Substitutions in a nanobody against an Actinomycetes Roadblock/LAMTOR2 domain-containing protein

Target sequence: MTVPAAAQNFNWLVNRFALHTAGAIAALAVSADGLLIAASQDLDRADADRLAATCSAMLALAQSVSESHPLGDPDKVVVELERGYLVVCTISIGCSLGVLANKQASLGTIAYEMAMFANRASEVLTPALVEELKNTTFA

Starting nanobody, numbered sequentially along the chain: QLQLVESGGGLVQAGGSMRLSCAASGFTLDDYMGWHRQAPGKQRELVAKITDSFTMYDDSVKGRFTISRDNTKNTVYLQMNSLKVEDTAVYYCAATAEEDPNYSLYWGQGTQVTVSS

A model of the two together, with the target as the first chain:
């Protein structure tokens, strides 16, 4: 699979996740260095960039807990808001997936679908692809 | 020409009902359709979505709005009952196309819904 075809496939995965996950409002993928690499098309660019930075910061804070207590590496960060959730998990090669969900969402369903996404993403994401995605999104 | 065309908007009294329609032209509706709205000065927000597996509604409209689809007419609908002034917004439909291998989300141009007290 070529890098352009893999980029198309990864964008497909993020868009499909956001659209077909019960309870999901929007989704985004973030590189290890905190930069947006994909976002569902219902997020505008400025909001997606801010959310990418937020997701990256939350995982860094979660890593701080893991560094001081022997409970393993971070799995998921859940931010419970008055009307919804932000759920963030790591996927392959240091990238992460962030999901905005409504309050009626089943966190179990969200977590399951995020795990399925992570498995699919691991078959596609490479360092070369991540660099391609950083340079082409939202132009 | 690929486009989504909303219709059915307009002025309605609070407590009234209205049905929005969104017809796809130049492509076949795939497995996702949704309705969004944007009030002046606010971000566009998801109102309802429908897939082959489920429907989902924003809490502010649940029990009042119903999303549905008619595949024979290549059309998605939003039935809006018990309308409130806060439902005033431009309503956009969004959908995926069978013919698009990128699974892009296509948007209509929007239809104004104004709810007066």
């Amino acid at each position: 699979m070529t890098v352009p075809a893999a980029a198309q496939n990864f964008n497909w995965l993020v868009n499909r996740f956001a659209l077909h996950t019960a309870g999901a409002i929007a989704a985004l993928a973030v590189s290890a260095d905190g930069l947006l690499i994909a976002a569902s098309q219902d997020l505008d660019r400025a909001d997606a960039d801010r959310l990418a930075a937020t997701c990256s910061a939350m995982l860094a804070l979660a890593q701080s807990v893991s560094e001081s207590h022997p409970l393993g590496d971070p799995d998921k960060v859940v931010v419970e808001l008055e009307r919804g959730y932000l759920v963030v998990c790591t996927i392959s090669i240091g990238c992460s997936l962030g999901v905005l969900a409504n309050k009626q969402a089943s966190l179990g369903t969200i977590a399951y679908e995020m795990a399925m996404f992570a498995n699919r993403a691991s078959e596609v994401l490479t360092p070369a692809l991540v660099e391609e995605l950083k340079n082409t999104t939202f132009a | 020409q690929l486009q989504l065309v909303e219709s059915g908007g307009g002025l309605v009294q609070a407590g009234g009902s209205m049905r929005l329609s969104c017809a796809a032209s130049g492509f076949t509706l795939d497995d996702y359709m949704g309705w969004h709205r944007q009030a002046p000065g606010k971000q566009r927000e998801l109102v309802a979505k429908i897939t082959d597996s489920f429907t989902m509604y924003d809490d502010s409209v649940k029990g009042r709005f119903t999303i549905s689809r008619d595949n024979t007419k290549n059309t998605v609908y939003l039935q809006m009952n018990s309308l409130k002034v806060e439902d005033t917004a431009v309503y956009y439909c969004a959908a995926t196309a069978e013919e698009d291998p990128n699974y892009s989300l296509y948007w209509g141009q929007g239809t104004q819904v104004t709810v007066s007290s």

All structures and binding outcomes here are computed predictions, and none has been checked by experiment.

1. Binder Tyr32, in CDR1, rests against Leu19 on a target helix. What does Y32M do? Prediction: The mutant is expected to bind much more weakly, and no reliable bound arrangement emerges. Methionine is hydrophobic, but its flexible chain probably cannot stand in for tyrosine's rigid, hydroxyl-bearing ring. The starting design remains the incumbent, the best so far and the basis of each mutant until replaced.

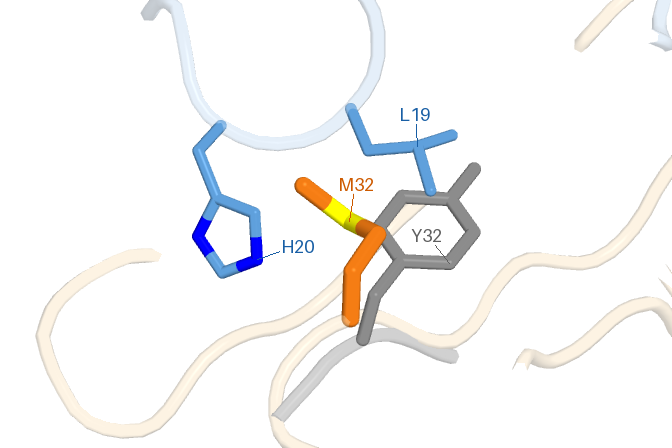
Y32M overlaid on the incumbent's pose near target Leu19 and His20, with the old side chain gray, the new one orange and target residues blue. Dashes in these pictures mark polar contacts in a single prediction; the text counts only contacts that most of the models share.

2. Binder Lys49, in CDR2, hydrogen-bonds to the backbone of target Ala18, Leu19, Thr21 and Ala24. How does K49F fare? Prediction: The modelled interaction gets far weaker, and the nanobody cannot be placed with confidence. Lysine's amino group likely suits the carbonyl oxygens exposed where the target helix ends, whereas phenylalanine adds bulk and has no donor for them.

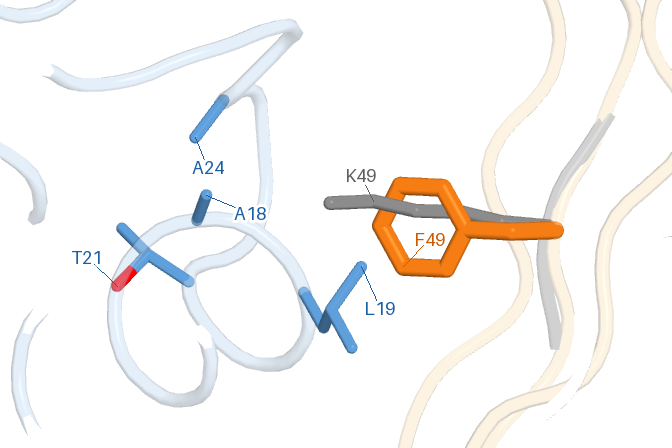
K49F overlaid on the incumbent's pose, with target Ala18, Leu19, Thr21 and Ala24.

3. Binder Met33, in CDR1, makes no lasting contact with the target. What follows from M33A? Prediction: Predicted affinity increases, and this mutant becomes the incumbent. Ala33 also stays off the target, but binder Asn102 gains a backbone hydrogen bond to target Asn15. Binder Asp31 loses its salt bridge to target Arg16 and its packing against His20, and binder Met56 leaves the target's Asn102. The effect seems indirect, with the smaller side chain perhaps letting the binding loops settle differently.

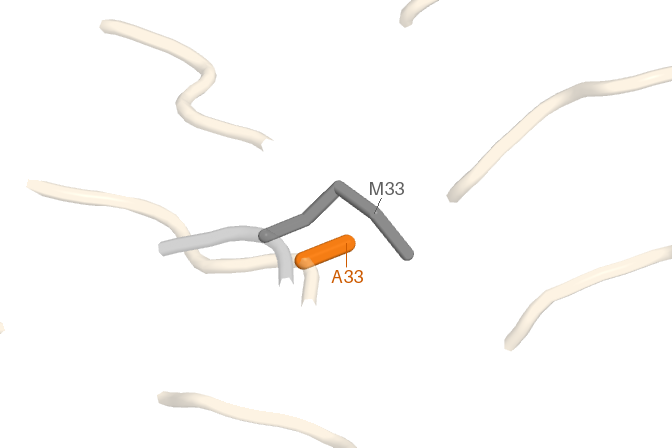
M33A, with no target residue near enough to be drawn.

4. Binder Thr96, in CDR3, only grazes target Leu19. What is the effect of T96L? Prediction: This mutant is predicted to bind more weakly. Leu96 does pack against Leu19, and binder Met56 regains target Asn102, but the binder's Asn102 trades its backbone hydrogen bond to target Asn15 for a hydrogen bond to Gln8. The added bulk may nudge CDR3 out of position.

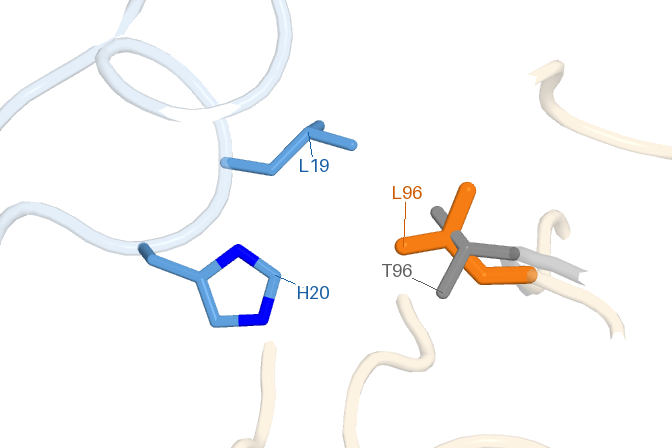
T96L beside target Leu19 and His20.

5. Binder Tyr32 lies against target Leu19. What happens when Y32F removes its hydroxyl? Prediction: Predicted affinity decreases sharply, leaving no trustworthy model of the complex. An aromatic ring alone appears insufficient. The contacts do not explain why, since Tyr32 shows no hydrogen bond to the target.

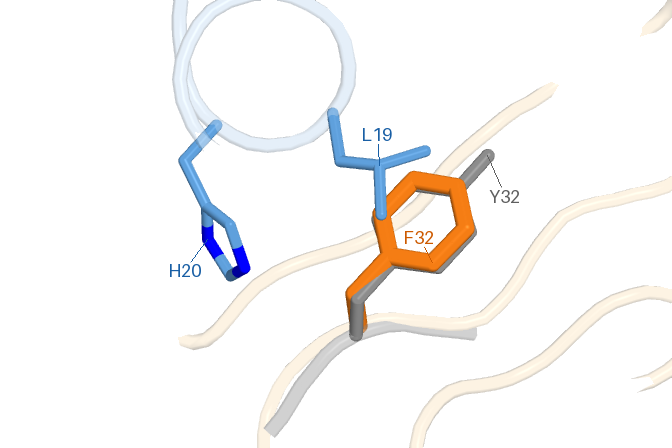
Y32F with target Leu19 and His20.

6. Binder Pro101, in CDR3, brushes target Gln8 and Trp12. How does P101V compare with the incumbent? Prediction: The modelled interaction is essentially unchanged, and the substitution is not kept. Val101 packs against target Gln8, and binder Met56 meets target Asn102. Proline's rigidity seems dispensable here, while the extra packing brings no clear benefit.

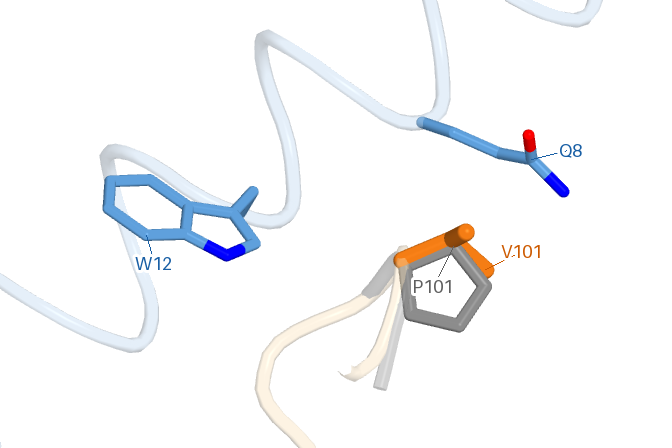
P101V beside target Gln8 and Trp12.

7. Binder Phe54, in CDR2, covers target His20, Thr21 and Ala22. What does F54V do? Prediction: The modelled interaction gets weaker. Of that patch, Val54 retains only Ala22. A broad ring probably spans the turn from helix into loop in a way that a short, branched side chain cannot.

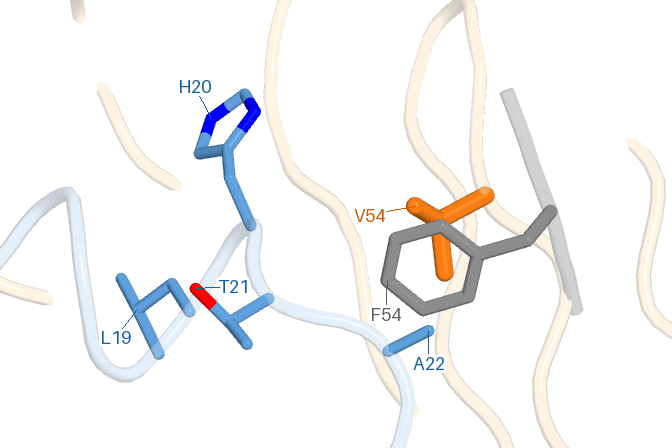
F54V with target Leu19, His20, Thr21 and Ala22.

8. Binder Tyr103, in CDR3, nestles among target Trp12, Asn15, Arg16, Leu19 and His20, hydrogen-bonds to His20 and has a backbone hydrogen bond with Gln41. How does Y103V fare? Prediction: Predicted affinity decreases. Val103 keeps only the packing with Trp12, and binder Asn102 loses its bond to target Asn15. New contacts from binder Asp31, Gln43 and Met56 to target Arg16, Asp44 and Ala24, respectively, do not compensate. Valine likely lacks the reach and polar tip that suit this helix face.

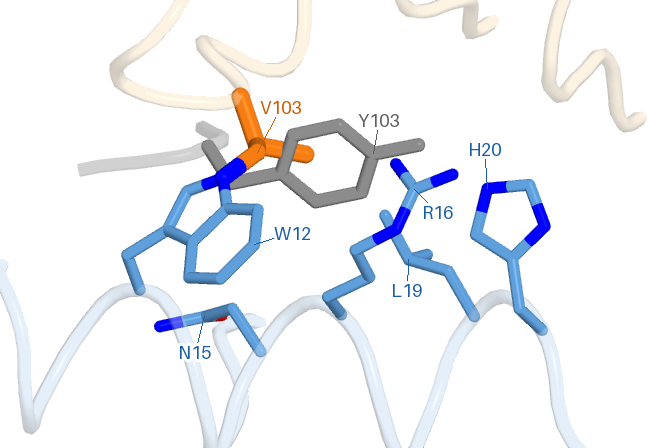
Y103V among target Trp12, Asn15, Arg16, Leu19 and His20.

9. Binder Asn102, in CDR3, forms a backbone hydrogen bond with target Asn15. What comes of N102G? Prediction: The mutant is expected to bind more weakly. Gly102 loses that bond and merely skims target Gln8. Removing the side chain may loosen the loop, which can disturb even a backbone interaction.

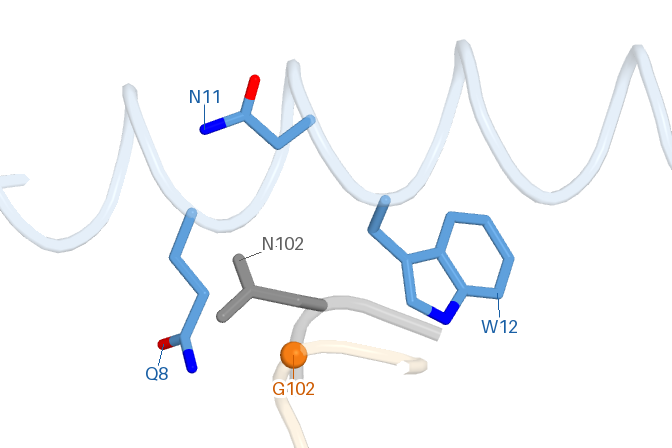
N102G near target Gln8, Asn11 and Trp12.

10. Binder Asp100, in CDR3, has only marginal contact with target Trp12. What is the effect of D100E? Prediction: The modelled interaction gets stronger, making M33A+D100E the incumbent. Glu100 itself still hardly meets Trp12, but binder Glu98 now packs against that residue and forms a backbone hydrogen bond with it, while binder Asn102 packs against target Gln8. With the charge unchanged, the longer side chain may favor a loop shape that brings its neighbors onto the helix.

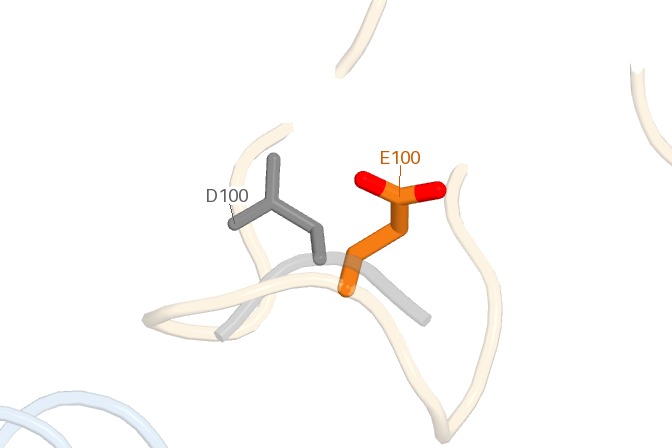
D100E, with no target residue within drawing range.

11. Binder Tyr32 sits on target Leu19. What follows from Y32K? Prediction: The mutant is predicted to bind far more weakly, with no dependable placement on the target. Losing the tyrosine is the likely cause, and putting a charge beside a hydrophobic leucine may add to the cost.

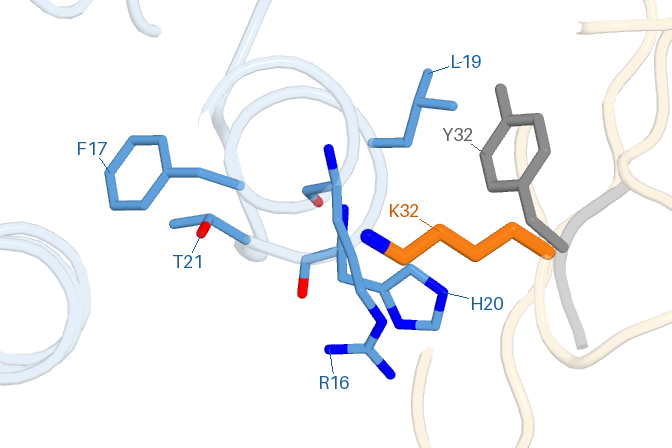
Y32K overlaid on the incumbent's pose, with target Arg16, Phe17, Leu19, His20 and Thr21.

12. Y32H puts an imidazole where binder Tyr32 meets target Leu19. How does it compare? Prediction: There is a large decrease in predicted affinity, and the bound arrangement is uncertain. Histidine is aromatic and can hydrogen-bond, but its smaller ring presumably reproduces neither tyrosine's shape nor the position of its hydroxyl.

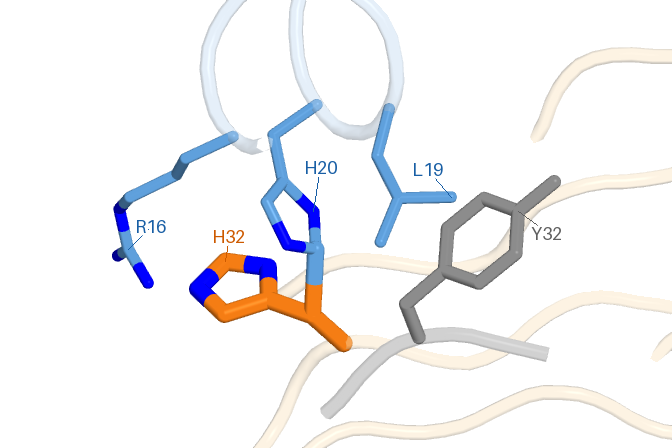
Y32H with target Arg16, Leu19 and His20.

13. Binder Ser104, in CDR3, lightly touches target Gln41. What does S104G do? Prediction: The modelled interaction gets much weaker. Gly104 grazes target Trp12 and Gln41, but binder Glu98 loses its hold on Trp12, and binder Asn102 loses a hydrogen bond to target Asn11. A salt bridge from binder Asp31 to target Arg16 and a bond from binder Lys49 to the target's Thr21 backbone do not offset this. Serine may steady a CDR3 shape that glycine leaves too flexible.

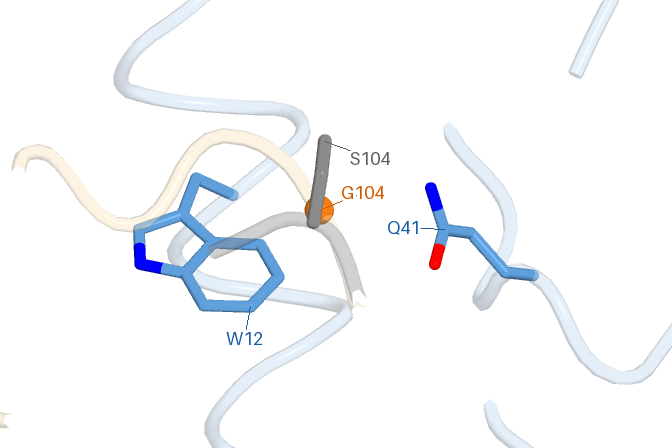
S104G near target Trp12 and Gln41.

14. Binder Leu105, in CDR3, packs against target Leu19 and Gln41 and has a backbone hydrogen bond with the latter. How does L105S fare? Prediction: Weaker binding is predicted. Ser105 hydrogen-bonds to Gln41 but gives up the packing. Binder Glu98 parts from target Trp12 and binder Asn102 stops packing against target Gln8, although binder Lys49 gains a bond to the target's Thr21 backbone. Leucine's nonpolar bulk probably covers Leu19 and helps anchor the loop.

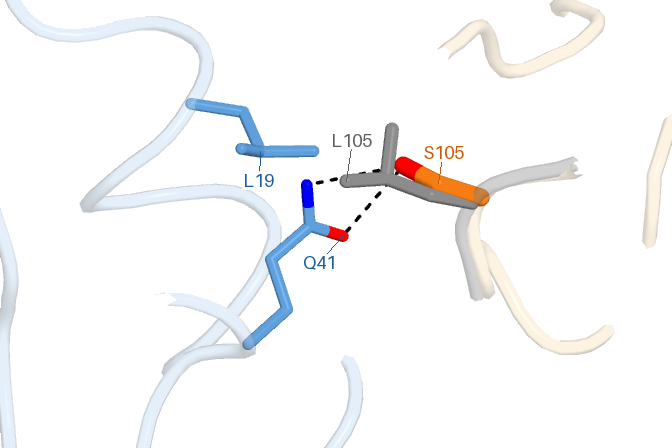
L105S beside target Leu19 and Gln41.

15. Binder Thr96 just reaches target Leu19. What does T96L do with Glu100 present? Prediction: Predicted affinity decreases greatly. Leu96 only brushes target Leu19 and His20. Binder Glu98 loses target Trp12 and binder Asn102 loses its packing with target Gln8, while binder Lys49 and Met56 gain contacts with target Thr21 and Ala24, respectively. As in the earlier background, leucine seems to disturb how CDR3 lies along the helix.

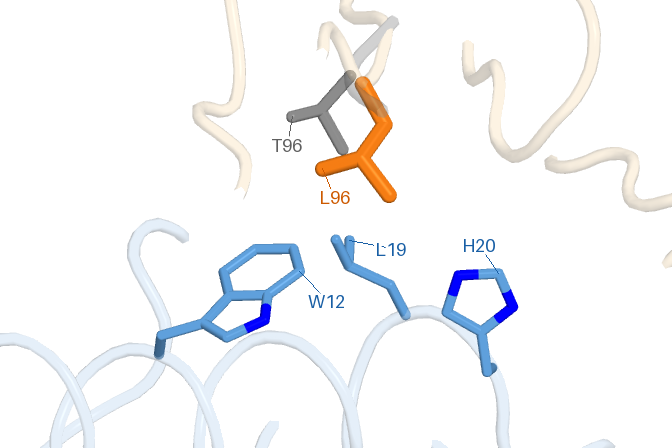
T96L with target Trp12, Leu19 and His20.

16. Binder Tyr32 leans on target Leu19. What does Y32F do with Glu100 present? Prediction: The mutant is expected to bind much more weakly, and no convincing complex emerges. The hydroxyl thus appears to matter in both backgrounds, possibly by organizing the binder's own loops, though the target contacts cannot confirm this.

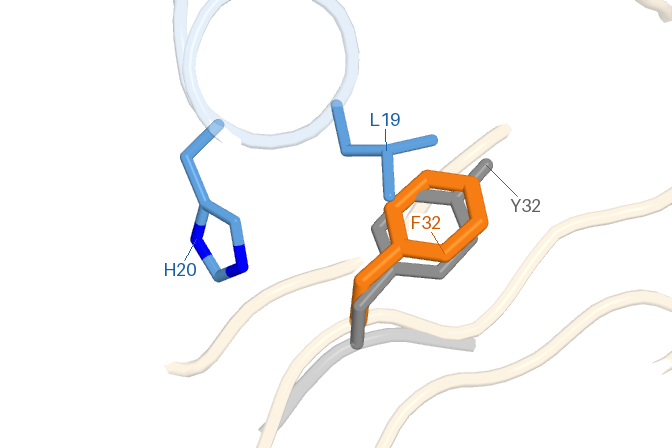
Y32F beside target Leu19 and His20.

The best design overall is M33A+D100E, which is predicted to bind far more tightly than the start, with moderate confidence in its modelled interface.

Final sequence: QLQLVESGGGLVQAGGSMRLSCAASGFTLDDYAGWHRQAPGKQRELVAKITDSFTMYDDSVKGRFTISRDNTKNTVYLQMNSLKVEDTAVYYCAATAEEEPNYSLYWGQGTQVTVSS

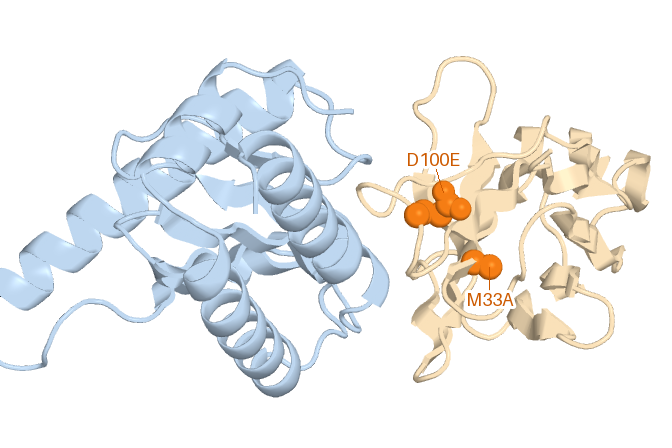
The whole final complex, with the target pale blue, the binder pale orange and the side chains of M33A+D100E as orange spheres.

The predictions favor a binder that covers the target helix from Gln8 to His20, the loop after it and nearby Gln41. On the binder, that means tyrosine specifically at position 32, against target Leu19, and Lys49 donating hydrogen bonds to the backbone at the helix end. Large aromatic side chains suit binder positions 54 and 103, with Phe54 over the turn and Tyr103 along the helix face. Binder Leu105 supplies hydrophobic packing, and binder Asn102 makes polar contacts with target Asn11 and Asn15.

Binder positions with little direct contact count too: the models prefer a small alanine at 33 and glutamate at 100, the latter accompanied by binder Glu98 settling against target Trp12. Position 101 tolerates valine without gain. The predictions argue against replacing binder Tyr32 or Lys49, shrinking the side chains at 54, 103 or 105, putting leucine at 96, and introducing glycine at 102 or 104.